A serine in a loop between two helices is the most distinctive residue of this site, offering a binder both its hydroxyl and its backbone for hydrogen bonding. It belongs to the UPF0235 protein Pla110_34270 from Planctomycetaceae, possibly shown as a single domain, against which a 64-residue minibinder was varied. All structures and binding effects here were computed, and none was measured.

Target: MLLPTISDHPDGLILPLKVSPKAKRNGVTGIHDDQLKISVTAVPEKGKANLAVLKLLAKELSIARSQLEILRGDTSPQKQVLLRNISRDELESQLTSLLQE

Starting binder: SMSRAELEAMLAFLSREMPRVFRLMASGSPRARRIFRRLRRIHKRLQARLNDLEEAAEEAEANQ

Structure prediction before any mutation:
Amino acid sequence: MLLPTISDHPDGLILPLKVSPKAKRNGVTGIHDDQLKISVTAVPEKGKANLAVLKLLAKELSIARSQLEILRGDTSPQKQVLLRNISRDELESQLTSLLQE
Amino acid sequence: SMSRAELEAMLAFLSREMPRVFRLMASGSPRARRIFRRLRRIHKRLQARLNDLEEAAEEAEANQ
């Protein structure tokens, strides 16, 4: 099963994203360059797309919003998101289930 | 309706059980796959309820 490349961080795990804002639907759309592809309907203005990305991730990964933080790429379609209080095994199980839908 | 404490307890239970079922699924059990999908669906529903409660609390605090 192909998964995005998950990296270690002192406070948790890093999930790399490729984000398409102003899309027709919110959703996880696959893998690109070892990054999790995400589309959001929110416009690309600072803050709006980022909030939509974090809400979508919390929903799809079944975690609390407070467990998520954008570490890099605040204004870029390529982002790194920190996930707190989740093991690598748990994150991989959620990603595997999500990508097989 | 479930209280916040009840949601947190059920989510904790599911979080303890789901990795075990996932490992059985990874070893090739079709039954474990079906069980894991059901547990994940329940977990997502309950976590969404908890997230909604936390968002509502944040909105109420912001309006003080």

Initially, the binder's second helix met that serine, S62, through H43, K44 and Q47, while its N51 hydrogen-bonded to the backbone of target I63. Binder R40, K44 and E55 formed salt bridges with target E101, E60 and K55, respectively. From the first helix, F22 rested against target S93 and T96. Each trial was compared with the parent sequence, the best design up to that point.

## Trial 1: R40K+H43R

Following R40K+H43R, the complex showed greatly impaired predicted binding and no reliable pose. On the second helix, R40 had bridged to target E101, hydrogen-bonded to Q94 and the E60 backbone, and lain against S97; H43 had hydrogen-bonded to S62. Lysine keeps the charge but lacks arginine's broad hydrogen-bonding head, and arginine may overshoot where histidine fitted. Either mutation could have been responsible.

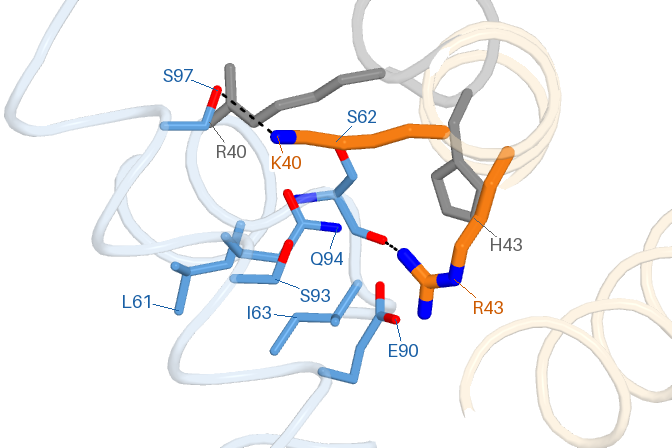
R40K+H43R near target S62, Q94 and S97, with old side chains in gray, new ones in orange and target residues in blue. Throughout, dashed lines are the polar contacts of just the one model drawn; a bond that most other predictions lack is treated as absent in the text.

## Trial 2: M25F

Binding-wise, the M25F variant was predicted to be impaired. Neither side chain at this first-helix position consistently touched the target. Elsewhere, binder P19 gained packing against target D89 and E90, but H43 lost its hydrogen bonds to S62. The ring may have nudged the helices, trading polar anchoring for less useful packing.

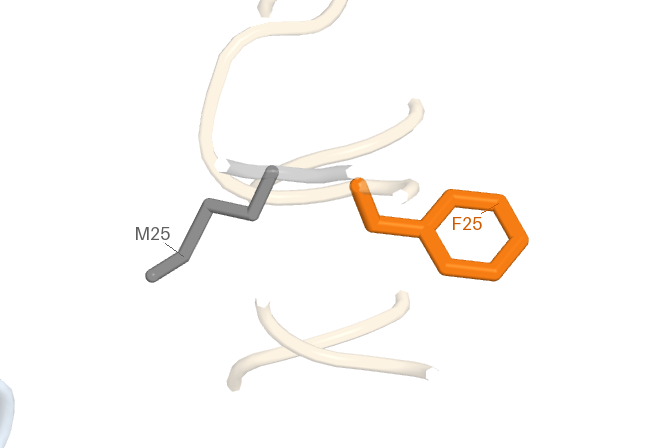
M25F, with no target residue close enough to draw.

## Trial 3: F22R+Q47M

Predicted binding after F22R+Q47M was much weaker, with no dependable placement of the binder. A flexible charge replaced the ring lying on target S93 and T96, while methionine removed the amide that had nestled against S62 and I63. The two effects could not be separated.

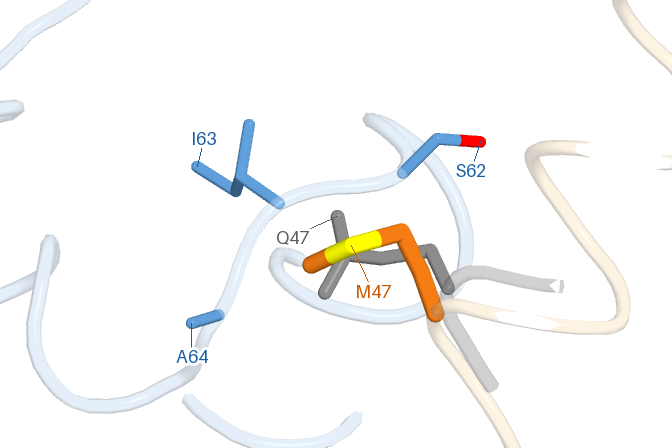
Q47M beside target S62, I63 and A64.

## Trial 4: F22A+E54L

With F22A+E54L on the binder, modelled affinity fell far below that of the parent sequence, and the pose was uncertain. E54, on the second helix, had only grazed target A64. Shrinking F22 to a methyl group seems the likelier cause, since alanine could hardly cover S93 and T96, but this trial did not isolate it.

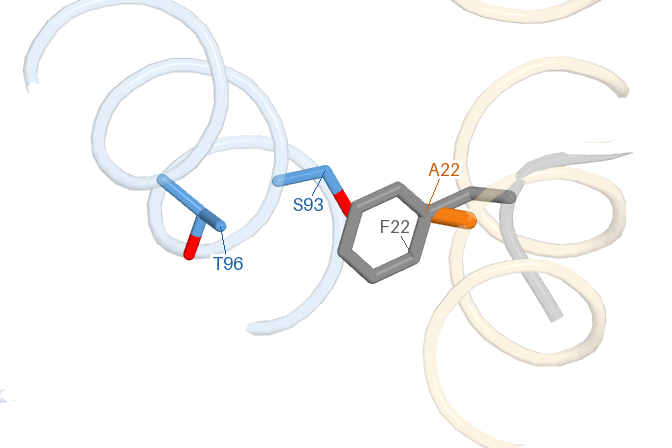
F22A opposite target S93 and T96.

## Trial 5: K44D

Following K44D, predicted binding was severely impaired, and no convincing pose emerged. The lysine had paired with target E60 and made a backbone hydrogen bond with S62. Aspartate is shorter and negative, so it presumably turned the attraction to E60 into repulsion.

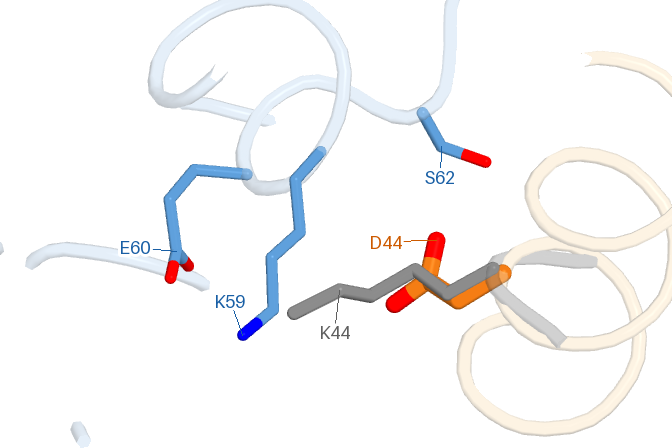
K44D near target K59, E60 and S62, with the variant laid onto the earlier design's pose.

## Trial 6: F22L

Binding-wise, the F22L variant was predicted to be far poorer, with no well-defined complex. Leucine is hydrophobic too, so greasiness alone was apparently insufficient. The small side chains of target S93 and T96 probably present a shallow surface that a broad, flat ring covers better than a branched chain does.

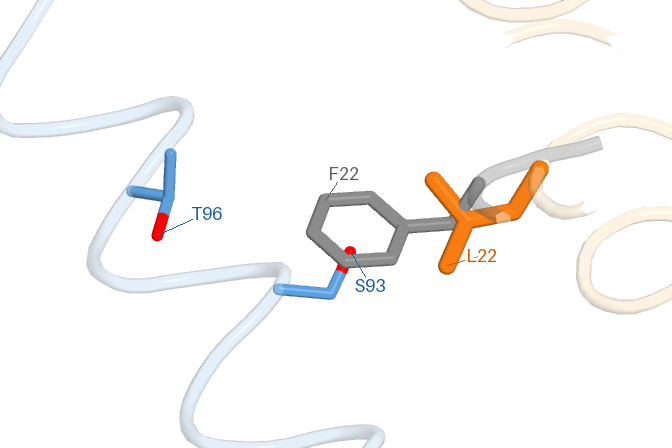
F22L next to target S93 and T96.

## Trial 7: F22R+K44N

Computed binding after F22R+K44N was much weaker, and the binder could not be placed reliably. It gave up both the ring against target S93 and T96 and the charge facing E60, where short, neutral asparagine cannot form a salt bridge. Either loss might have sufficed.

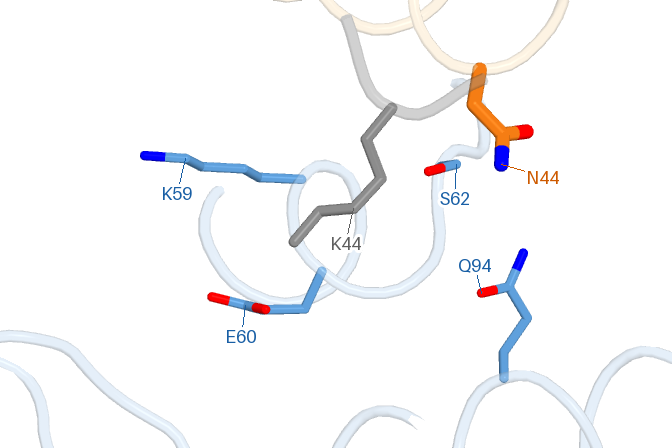
K44N alongside target K59, E60, S62 and Q94.

## Trial 8: F22M+R37K

The F22M+R37K variant had sharply decreased predicted affinity and no trustworthy pose. R37, on the second helix, had made no lasting target contact, and lysine preserved its charge. Suspicion therefore fell on methionine, which offers target S93 and T96 no flat face, although it was not tested alone.

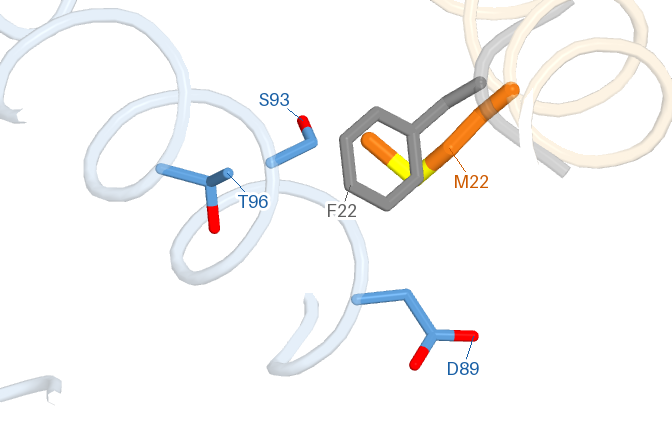
F22M near target D89, S93 and T96, with the variant laid onto the earlier design's pose.

## Trial 9: P19G+F36R

Following P19G+F36R, the complex showed improved predicted binding, and this became the parent sequence. On the second helix, F36 had only brushed target S93 and S97, whereas arginine hydrogen-bonded to Q100. Position 19 stayed marginal, skimming target E90 as proline and both D89 and E90 as glycine.

Binder M18 and F22 gained packing on target Q94 and E92, respectively, and R40 added a salt bridge to E60 while losing its packing on S97. Removing a rigid proline may have let the first helix settle, but neither mutation could be credited individually.

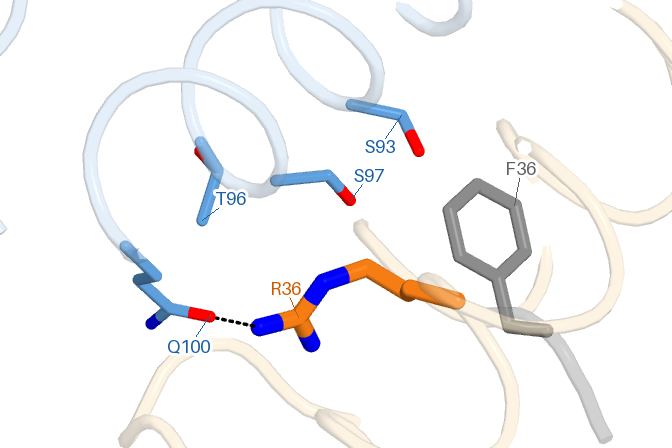
F36R with target S93, T96, S97 and Q100.

## Trial 10: R33Q+K44R

Binding-wise, R33Q+K44R was predicted to be heavily impaired, leaving the pose unresolved. On the second helix, R33 had lain against target Q100 and hydrogen-bonded to its backbone, which shorter glutamine might not reach. Arginine at 44 retained the charge facing E60, but its bulkier head may have fitted poorly. The cause remained ambiguous.

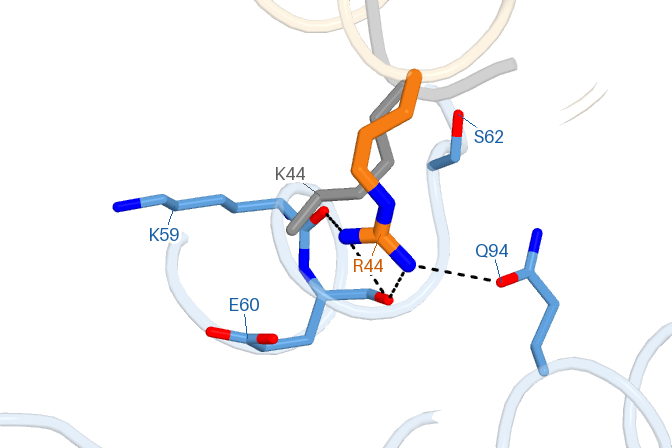
K44R near target K59, E60, S62 and Q94.

## Trial 11: A12E+R36F

Predicted binding after A12E+R36F was stronger, and both mutations were carried forward. The restored phenylalanine gave up the hydrogen bond to target Q100 but now sat properly against S93 and S97, and binder R40 regained S97. The M18 and F22 contacts gained in trial 9 disappeared, as did a hydrogen bond from binder S15 to target E90.

Neither alanine nor glutamate at position 12, on the first helix, had a persistent target contact, so any contribution was probably indirect. The mutations were not separated, but arginine at 36 was evidently dispensable.

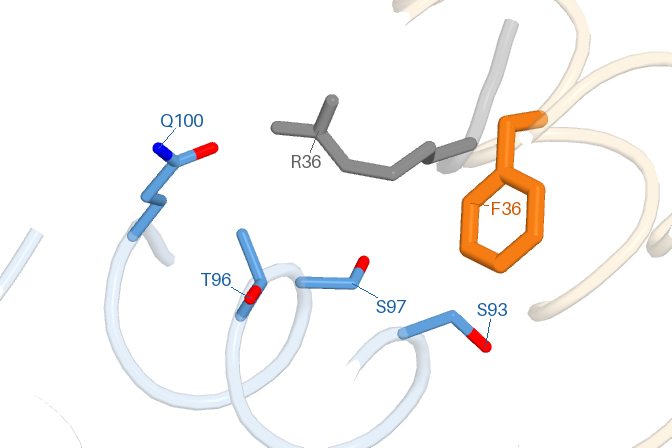
R36F facing target S93, T96, S97 and Q100.

## Trial 12: K44F

With K44F on the binder, predicted affinity dropped far below that of the parent sequence. The ring leaned on target K59 in place of lysine's bonds to E60 and S62. The pose shifted, and binder R40 lost its packing on target L98 and its salt bridge to E101. As with aspartate, losing the positive partner for E60 was the likely problem.

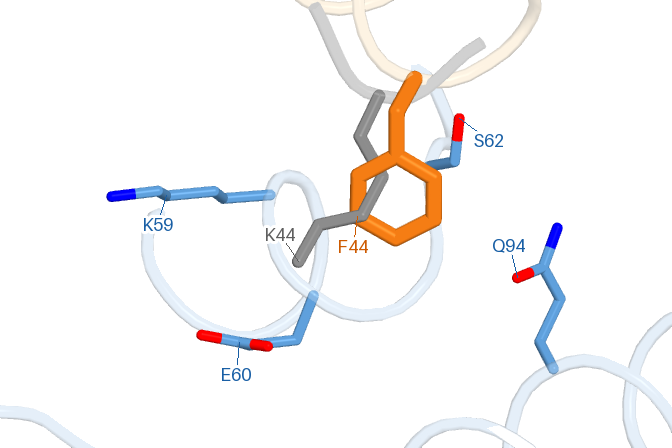
K44F beside target K59, E60, S62 and Q94.

## Trial 13: E17Q+D52E

Following E17Q+D52E, predicted binding was essentially unchanged, and the parent sequence was kept. Neither position, on the first and second helix respectively, engaged the target consistently before or after. Mild substitutions outside the interface probably had little to disturb.

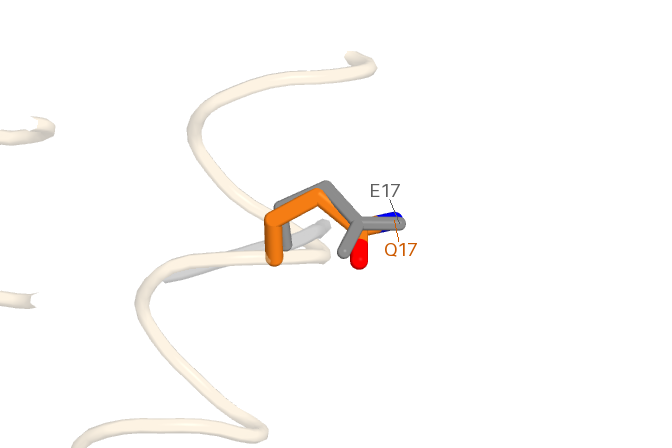
E17Q, with no target residue within drawing range.

## Trial 14: M18G+R40S

Binding-wise, M18G+R40S was modelled as far weaker, without a credible pose. Serine is too short to reproduce R40's network with target E60, Q94, S97, L98 and E101. M18 had made only glancing contact with Q94, so R40S was the stronger suspect, although glycine could also have loosened the first helix.

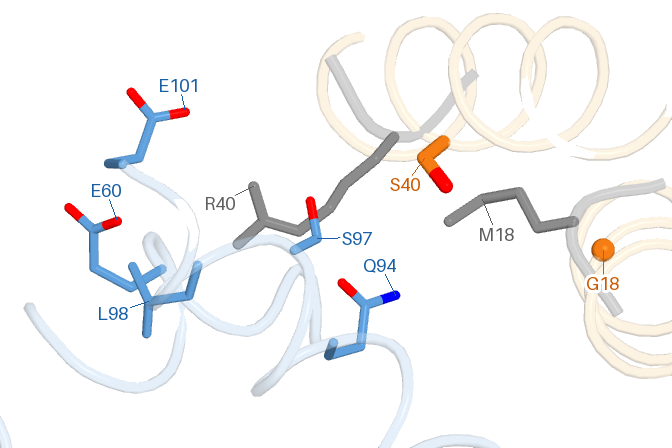
M18G+R40S with target E60, Q94, S97, L98 and E101.

## Trial 15: H43F+Q47F

Predicted binding after H43F+Q47F was much weaker, and the binder adopted a different pose. F43 packed against target S62 and I63 but lacked histidine's hydrogen bonds, while position 47 left those two residues for K55, A58 and K59. The loop appears to prefer polar partners, though the separate effects were unknown.

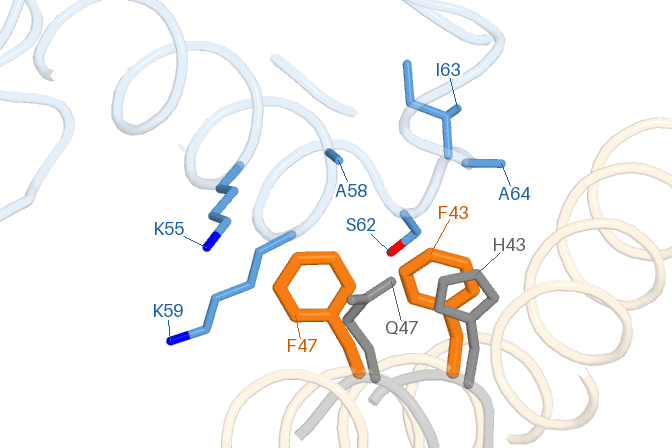
H43F+Q47F near target K55, A58, K59, S62, I63 and A64, with the old binder laid onto the new pose.

## Trial 16: F22W

The F22W variant had increased predicted affinity relative to the parent sequence and was retained. In that parent, F22 had packed only on target S93, whereas tryptophan covered T96 as well. Given leucine's result, the patch seems to reward a large aromatic face.

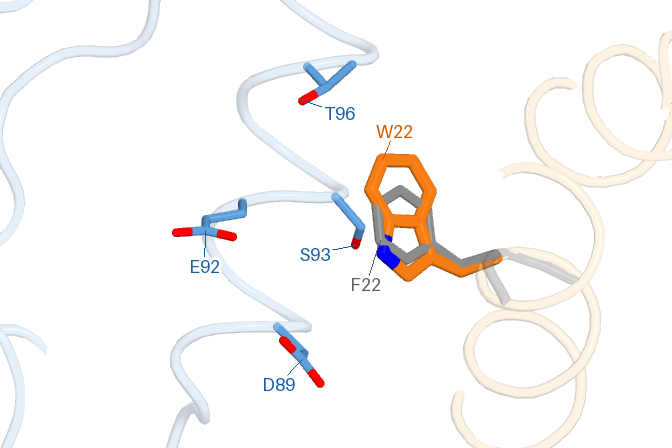
F22W against target D89, E92, S93 and T96.

## What the target asks of a binder

The best design overall carried A12E+P19G+F22W. It had a confidently modelled interface and was predicted to bind far better than the starting binder.

Final binder: SMSRAELEAMLEFLSREMGRVWRLMASGSPRARRIFRRLRRIHKRLQARLNDLEEAAEEAEANQ

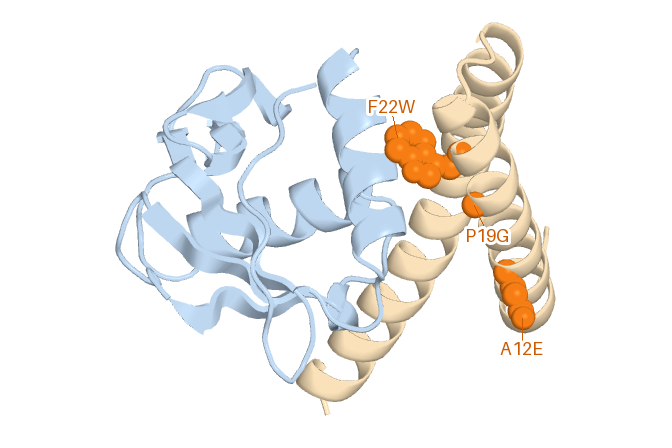
The final complex, with the target in pale blue, the binder in pale orange and side chains that differ from the start as orange spheres.

The predictions favor aromatic rings against the target's last helix: tryptophan at binder position 22 over S93 and T96, with F36 against S93 and S97. They favor lysine at 44 to pair with target E60, and arginine at 40 to link the E60 backbone with Q94 and E101, although R40 was only ever changed alongside another residue.

Along the target's S62–I63 loop, the favored arrangement kept polar H43, Q47 and N51 on the binder, with its E55 opposite target K55; N51 and E55 were never varied. The predictions argue against nonaromatic residues at 22, acidic or aromatic residues at 44, paired phenylalanines at 43 and 47, and a ring at 25, even though that position lay outside the interface.